Side-chain replacements in a minibinder against a glyoxalase family protein

The target is a glyoxalase family protein, and the sequence used here may represent just one domain of it.

Target sequence: MLQLKRIIETALYVNDLDIAKEFYAKTFQLEVMVESDVLVALNIGGQNTLLLFKRGASLHTKYLSGGEIPPHDASGRIHVCFAIDKQDLPGWKERLAHSGIPLEGRTEWPKGGSSIYFRDPDENLVELLTPGCWPIY

The site brings together helices, loops and strands. One part is formed by the target's D16, I19, E22 and F23, along with the loop residue P121. Another runs from the helical K93, A97, H98 and S99 through the loop G100 to L103 and into a strand bearing E104 and R106. The binder is a minibinder of 94 residues.

Starting binder sequence: LEELLKSKNKVEVPLPDWWKYMIKKFLKEHFGVKELKDFKFYEFFVIIDKDGDPPVSVAVVKLDGKWYIVALRKGKWEIEDNFNPELYNLKEIK

Modelled complex:
């Protein structure tokens, strides 16, 4: 039976790769798996990849020895959510504050789970979420 | 905003490049300019109130000979130039 296993990558399109890399890698202490002048790939918990693409750099097909990648791009304020453990929420709030990142919002979900919200340098909405909001985690 | 400079809840933290990027973007948009003339940082700190007020990131900058207090609070930028910088021991960052 054919089935999708999981979402393996999430992409953000950013104006300045070095700035975005500093924000995500330092704030969340993430491993940089791949880095070029147009792409940074970050390891999220050993299970998922966060891609930072330089906005406008992928508007044409990219030809590789193994084939081709069709064009892609995006603008505007994208939303991404990262899972965290419930017990770590106070520690995350403290790290964000000491990084100079103000929270813009918070939510307590009816079925459980807490969210905190803030912005990255491109004004994308970043969320940290504890278990309970979804039946999966 | 000047009351933020007097806060006893100030925490000095390193000034990251992404914060510099964000404030410069804000200032260009606020003043309607493509470039910031003679721009320098003099303060950067966070106000952390354990009793529930959201943290506020604060900078004091000098732009084209004029002093500004700039704050980022709940995702919104605030700016004030109506204060006396001589009342504070401001030192240029780097």
């Amino acid at each position: 039976m054919l089935q999708l296993k999981r979402i393996i990558e999430t992409a953000l399109y950013v104006n300045d790769l070095d700035i975005a890399k500093e924000f995500y890698a330092k704030t969340f202490q993430l491993e940089v798996m791949v880095e070029s002048d147009v792409l940074v790939a970050l390891n999220i918990g050993g299970q998922n990849t966060l891609l930072l693409f330089k906005r406008g750099a992928s508007l044409h097909t990219k030809y590789l020895s193994g084939g081709e990648i069709p064009p892609h791009d995006a603008s505007g304020r994208i939303h991404v959510c990262f899972a965290i453990d419930k017990q770590d929420l106070p520690g995350w709030k403290e790290r964000l504050a000491h990084s100079g990142i103000p929270l813009e919002g918070r939510t307590e979900w009816p079925k459980g789970g807490s969210s905190i919200y803030f912005r990255d340098p491109d004004e994308n909405l970043v969320e940290l979420l504890t278990p309970g909001c979804w039946p999966i985690y | 905003l000047e009351e933020l400079l007097k806060s006893k809840n100030k925490v000095e933290v390193p000034l990251p490049d992404w914060w510099k990027y964000m404030i410069k973007k804000f200032l260009k948009e606020h003043f309607g300019v493509k470039e910031l003339k003679d721009f320098k940082f003099y303060e950067f700190f966070v106000i952390i109130d354990k009793d529930g007020d959201p943290p506020v990131s604060v900078a004091v900058v000098k732009l084209d000979g004029k002093w500004y207090i700039v704050a980022l609070r709940k995702g919104k930028w605030e700016i004030e130039d109506n204060f006396n910088p001589e009342l504070y021991n401001l030192k240029e960052i780097k």

At the outset, the binder's second helix presents W18, W19, Y21 and M22 to the target, while its strands lie against the target's A97 to P102 stretch. Each mutant is made from the best design so far, called the template, and is compared with it. All structures and binding effects here are computed estimates that only experiments could confirm.

Mutant 1. V46→Y changes a residue in the binder's second strand that only grazes target A97 and G100. Predicted affinity falls sharply, and the starting design remains the template. The tyrosine lies against target H98, S99 and G100 and hydrogen-bonds to the S99 backbone. Elsewhere, binder W19 gains contacts with target S99 and G100, but binder V13 loses target H98, and binder E29 comes near the like-charged target E123. The large ring probably shifts the binder's seating at a cost that its new contacts cannot repay.

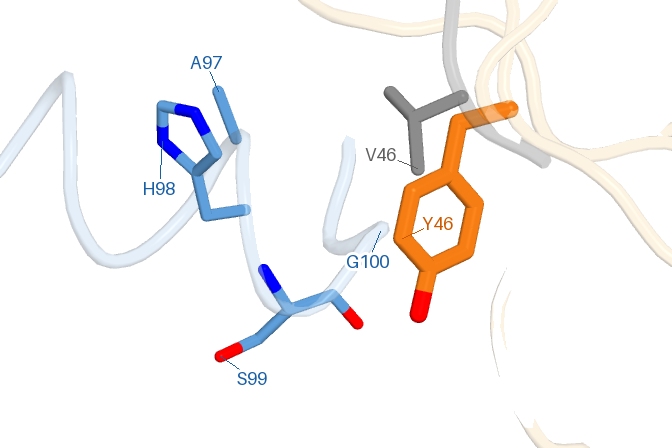
V46→Y beside target A97, H98, S99 and G100, with the old side chain in gray, the new one in orange and target residues in blue. Throughout, dashed lines are the polar contacts of just the one model drawn; a bond that most other predictions lack is treated as absent in the text.

Mutant 2. Y21→F removes the hydroxyl from a second-helix tyrosine that rests on target D16, I19 and P121. This mutant is predicted to bind worse and is set aside. Phenylalanine touches the same three residues, so the contacts do not explain the loss. The hydroxyl may suit the polar surroundings of target D16, although no hydrogen bond from it is seen.

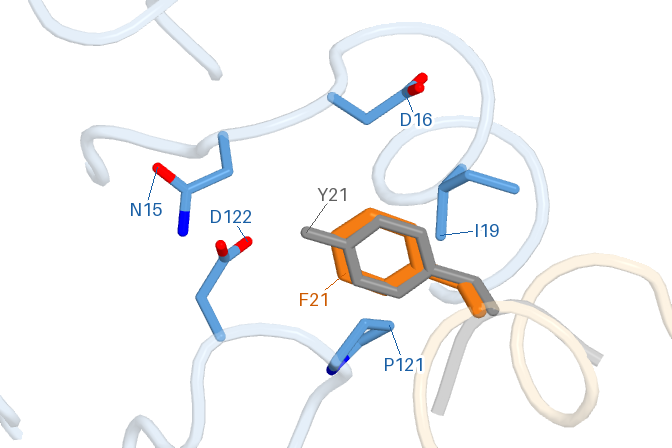
Y21→F with target N15, D16, I19 and P121.

Mutant 3. W18→Y and K74→W are made together. Binder W18 packs against target E22, F23, I101 and P121 and has a backbone hydrogen bond to E22, while the loop residue K74 brushes target P102, L103 and E104. The pair is expected to reduce affinity, so neither is kept. Y18 holds most of the old contacts, loses P121 and hydrogen-bonds to the target's S99 backbone; W74 settles against target E104. A hydroxyl in a largely nonpolar patch could be costly, as could a bulky indole beside a glutamate, but the two effects cannot be separated.

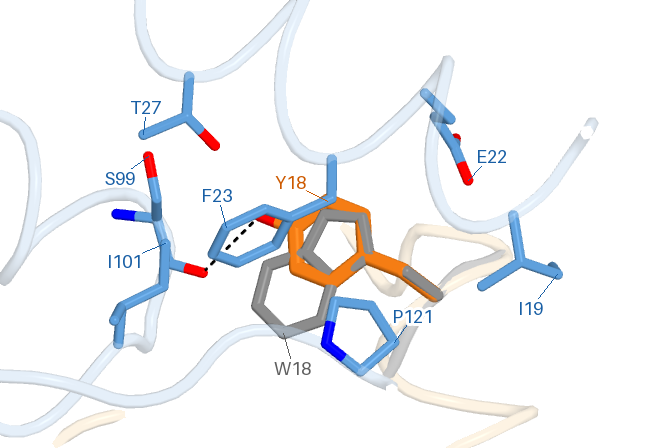
W18→Y with target E22, F23, S99, I101 and P121.

Mutant 4. Y21→I puts a branched aliphatic side chain in place of the ring that covers target D16, I19 and P121. By the model, the mutant is much less likely to bind, and the tyrosine stays. No reliable bound arrangement emerges, so there are no new contacts to interpret. Hydrophobicity alone seems insufficient here, perhaps because isoleucine lacks the ring's reach and flat face.

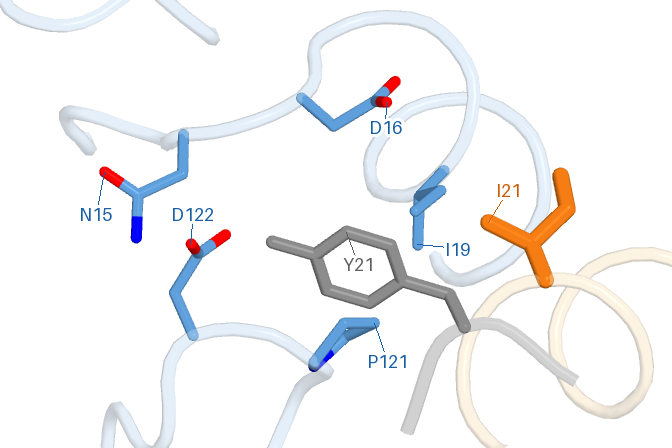
Y21→I near target D16, I19 and P121.

Mutant 5. Y21→A trims the same tyrosine to a methyl group at its seat on target D16, I19 and P121. A large drop in predicted affinity follows, leaving the template unchanged. Alanine reaches only I19. The three replacements at this position suggest that the ring supplies much of the benefit by spanning the patch, and that the hydroxyl adds something further.

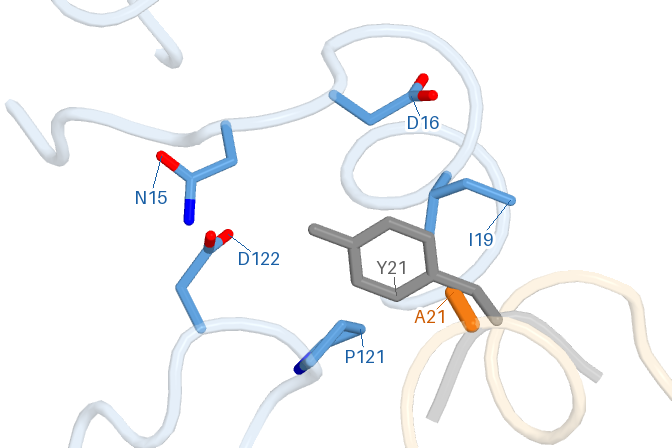
Y21→A among target D16, I19 and P121.

Mutant 6. P55→T replaces a proline in the binder's third strand that sits against target A97. The replacement is expected to enhance affinity, and this mutant becomes the template. Threonine itself makes only glancing contact with target P102 and L103. Around it, binder D51 gains a salt bridge to target R106 and binder S57 packs against target P102, while binder I48 eases away from target A97. Threonine suits strands and lacks proline's backbone constraint, so the gain plausibly comes from letting neighboring residues settle differently.

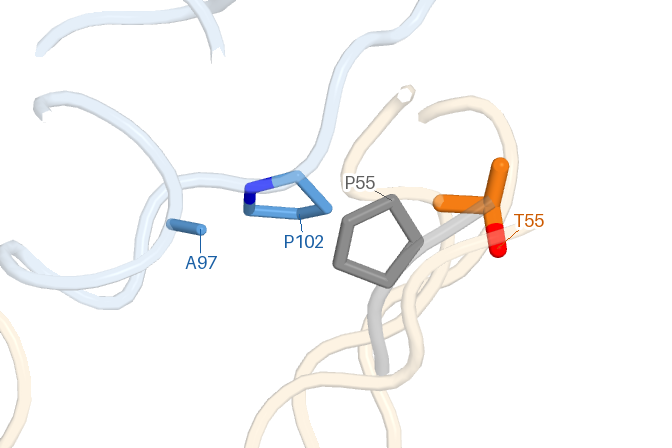
P55→T with target A97 and P102.

Mutant 7. K25→N shortens and neutralizes a second-helix lysine that just reaches target N15. Predicted affinity is essentially unchanged, and the replacement is not adopted. Asparagine makes no persistent contact with the target, which suggests that the lysine's light touch contributes little.

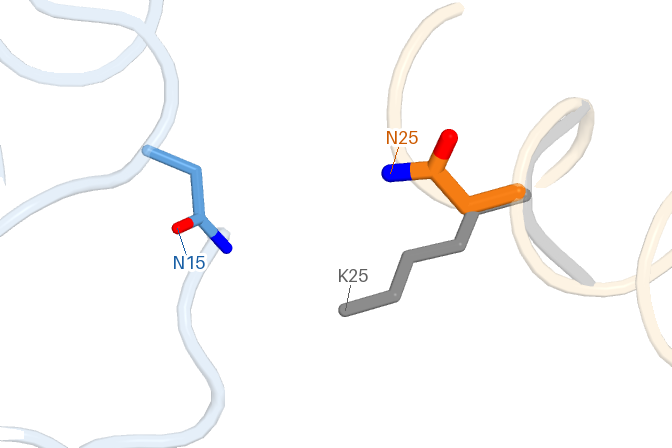
K25→N near target N15.

Mutant 8. W18→Q is combined with T55→I. The tryptophan lies on target E22, F23, I101 and P121, and the threonine skims target P102 and L103. This mutant is inferior by the score, and both replacements are dropped. Q18 retains its E22 contacts but loses all three nonpolar partners. I55 remains only lightly engaged, and the salt bridge from binder D51 to target R106 disappears. Lost hydrophobic packing at position 18 is a likely cause, though I55 may share responsibility.

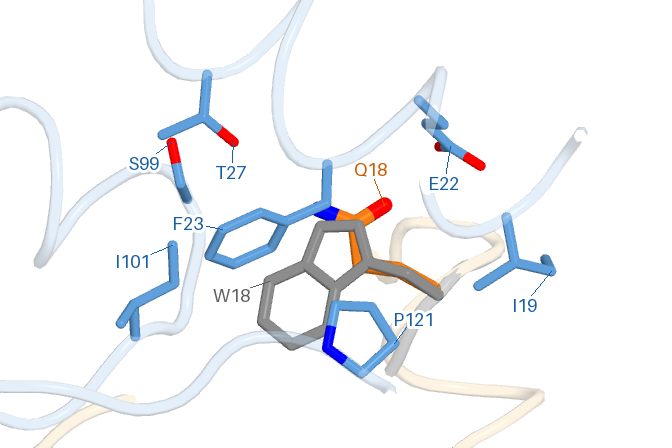
W18→Q with target E22, F23, I101 and P121.

Mutant 9. D51→V and D53→E alter two acidic residues in a binder loop. D51 forms a salt bridge with target R106; D53 forms salt bridges with target K93 and R106 and packs against K93 and L103. The mutant is predicted to bind about as well as the template, which is retained. V51 has no lasting target contact, whereas E53 preserves both salt bridges and adds packing against R106. One carboxylate at position 53 may be enough for this basic patch, although opposing effects of the two replacements could also cancel.

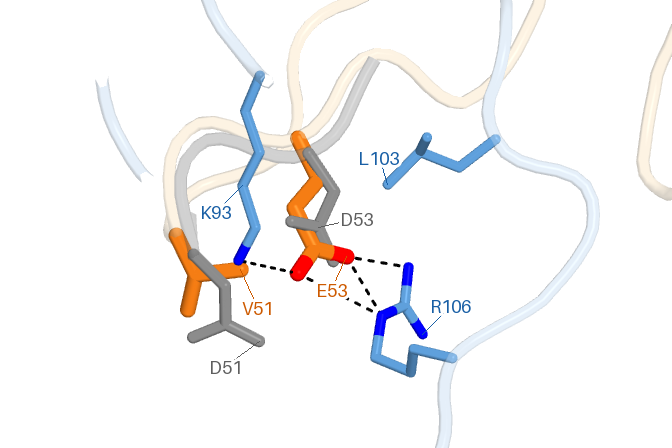
D51→V and D53→E with target K93, L103 and R106.

Mutant 10. D17→M replaces a second-helix aspartate that has a backbone hydrogen bond to target E22 but also sits near that residue's negative charge. Predicted affinity hardly moves, so D17 stays. Methionine keeps the hydrogen bond, removes the like-charge pairing and packs against target I19 and E22. However, binder W18 loses its packing on target E22, and binder Y21 loses target P121. The gains and losses may offset each other.

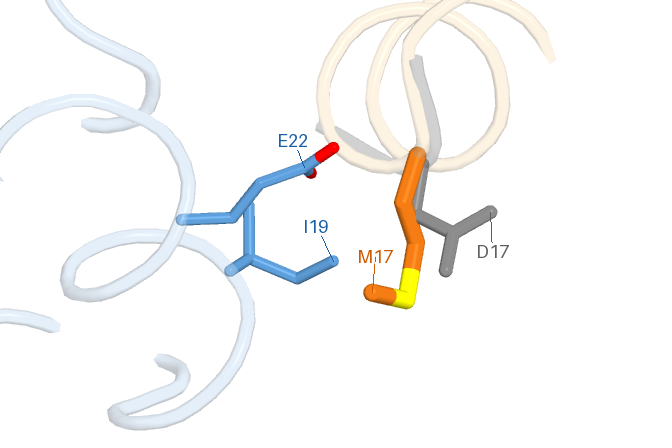
D17→M beside target I19 and E22.

Mutant 11. P54→I changes a loop proline that packs against target A97 and L103 and shares a backbone-to-backbone hydrogen bond with L103. The mutant is predicted to bind far worse and is discarded. Isoleucine touches target A97, G100, I101 and P102, but both the packing and the hydrogen bond with L103 are gone. Its binder neighbor D53 also stops packing against target K93 and L103. This proline probably holds the loop in the shape needed for backbone pairing, which extra hydrophobic surface cannot replace.

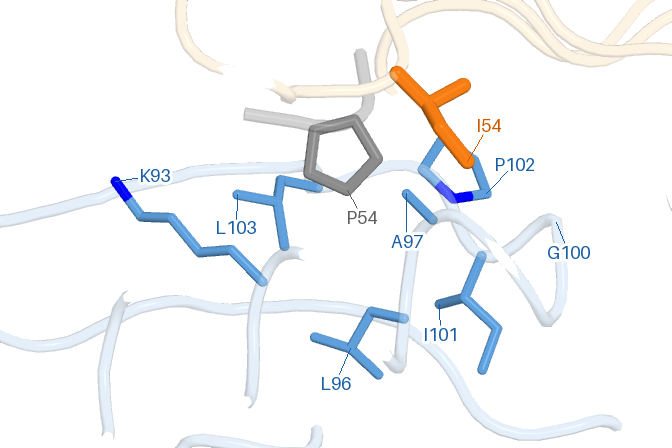
P54→I with target A97, G100, I101, P102 and L103.

Mutant 12. W18→L is the sole replacement, at the tryptophan that contacts target E22, F23, I101 and P121. The model rates this mutant less likely to bind, and the template stands. Leucine keeps F23, P121 and the backbone hydrogen bond to E22, but no longer packs against E22 or I101. Binder D17 loses its hydrogen bond to target E22, and binder Y21 loses target D16 and P121. A smaller, nonaromatic side chain seems to fill this patch less well and to unsettle the helix around it.

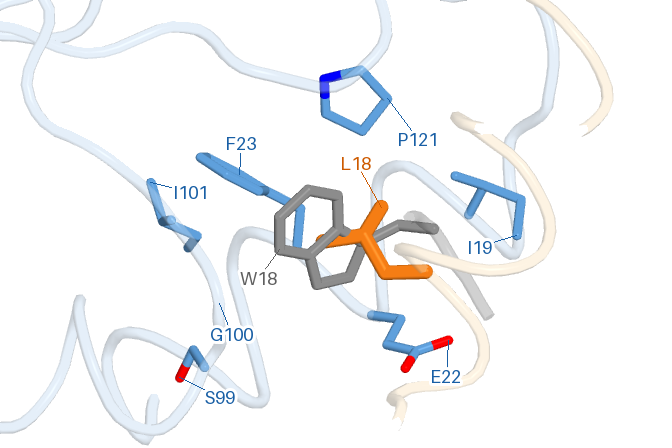
W18→L with target E22, F23, I101 and P121.

Mutant 13. K25→L places a hydrophobic residue where the lysine grazes target N15. No appreciable change in affinity is predicted, and K25 is retained. Leucine finds no stable partner on the target. Binder P14 gains target H98, while binder W18 and Y21 lose packing on target E22 and P121, respectively. With polar and nonpolar replacements both neutral, position 25 appears peripheral.

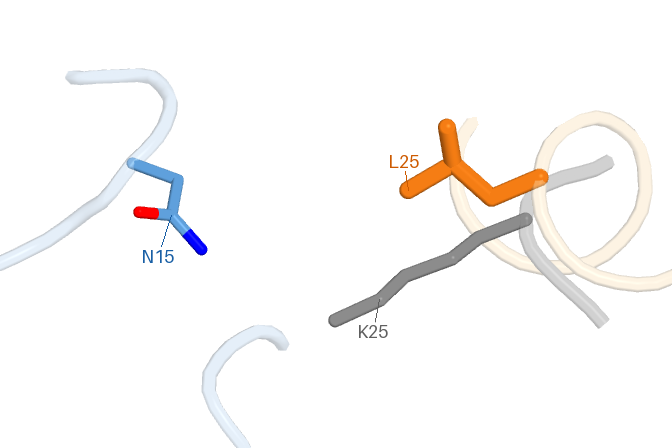
K25→L near target N15.

Mutant 14. V13→D and I48→V change a loop valine that rests on target H98 and a second-strand isoleucine that lightly touches target A97. The mutant is level with the template by the score and is not carried forward. D13 keeps its packing on H98 and adds a hydrogen bond to it, while V48 still just reaches A97. Binder V11 gains target A97 and H98, but binder S57 loses its hydrogen bond to the target's G100 backbone. One polar interaction may simply have been traded for another.

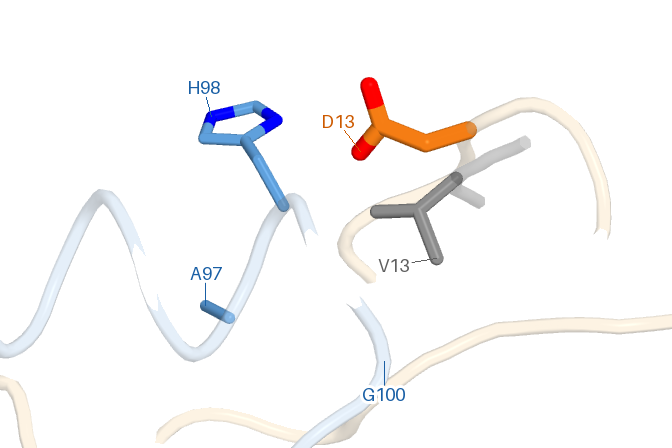
V13→D with target A97, H98 and G100.

Mutant 15. I48→V, now alone, removes a methyl group from the side chain at the edge of target A97. Predicted affinity stays about the same, as does the template. Valine makes the same faint contact, and nothing else changes at the interface. This suggests that V13→D was also close to neutral in the preceding mutant.

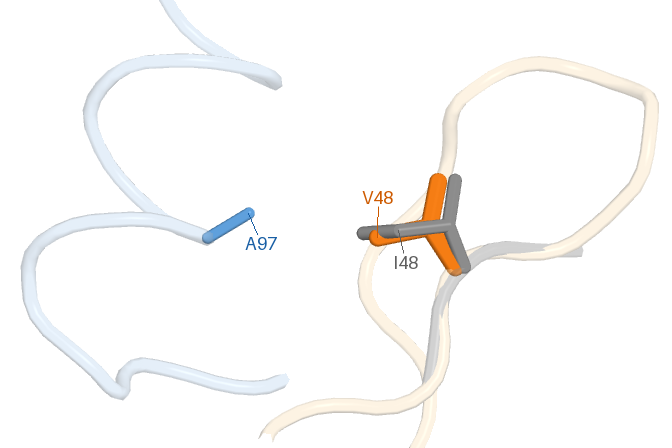
I48→V beside target A97.

Mutant 16. W18→F and W19→N replace adjacent tryptophans in the second helix. W18 covers target E22, F23, I101 and P121, and W19 hydrogen-bonds to the target's G100 backbone. Predicted affinity rises, and both replacements enter the template. F18 keeps E22, F23 and I101, giving up P121 and gaining S99. N19 preserves the hydrogen bond to G100 and also packs against it. Binder V11, V13 and M22 gain target H98, G100 and D120, respectively, while binder S57 loses its hydrogen bond to G100. A nonpolar ring beside a compact polar residue may let the helix fit more closely, but neither replacement is tested alone, so the credit belongs to the pair.

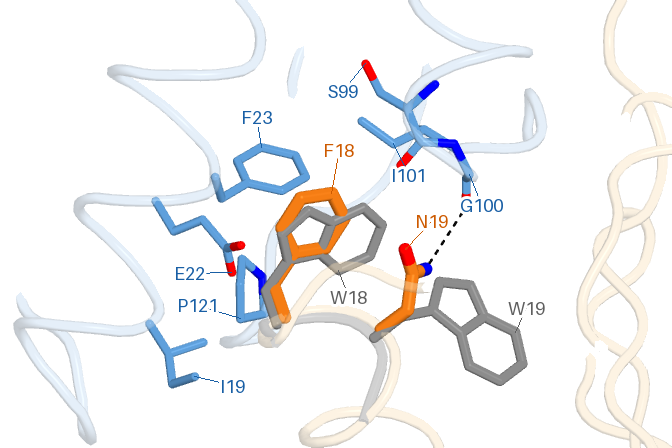
W18→F and W19→N with target E22, F23, S99, G100, I101 and P121.

Mutant 16 is the best design overall, carrying P55→T, W18→F and W19→N. It is predicted to bind far better than the starting design, and its interface is modelled with confidence.

Final binder sequence: LEELLKSKNKVEVPLPDFNKYMIKKFLKEHFGVKELKDFKFYEFFVIIDKDGDPTVSVAVVKLDGKWYIVALRKGKWEIEDNFNPELYNLKEIK

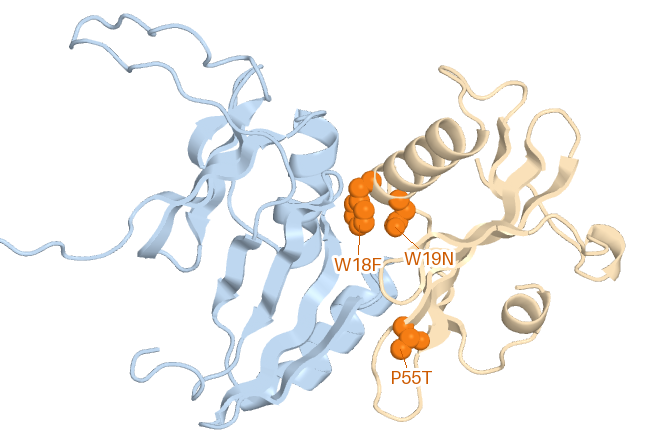
The final complex, with the target in pale blue, the binder in pale orange and the side chains that differ from the start as orange spheres.

The predictions favor two aromatic anchors on the binder's second helix. Position 21 does best with tyrosine across target D16, I19 and P121; phenylalanine is a step down, and isoleucine or alanine a much larger one. Position 18 favors a largely nonpolar ring against target F23 and I101, with the best result coming from phenylalanine paired with asparagine at position 19, which hydrogen-bonds to the target's G100 backbone. Leucine at 18 is unfavorable, and tyrosine and glutamine are doubtful, each having been tried only alongside another replacement.

Along the target's A97 to L103 stretch, the predictions favor compact side chains and a suitable backbone shape: valine over tyrosine at binder position 46, proline at 54 with its backbone paired to target L103, and threonine over proline at 55. An acidic residue at binder position 53 complements target K93 and R106, although its removal is untested. Binder positions 13, 17, 25, 48 and 51 tolerate the replacements tried without predicted gain. The changes to avoid are adding bulk at 46, removing the ring at 21 and disturbing the loop at 54, even when the new side chain offers more contacts.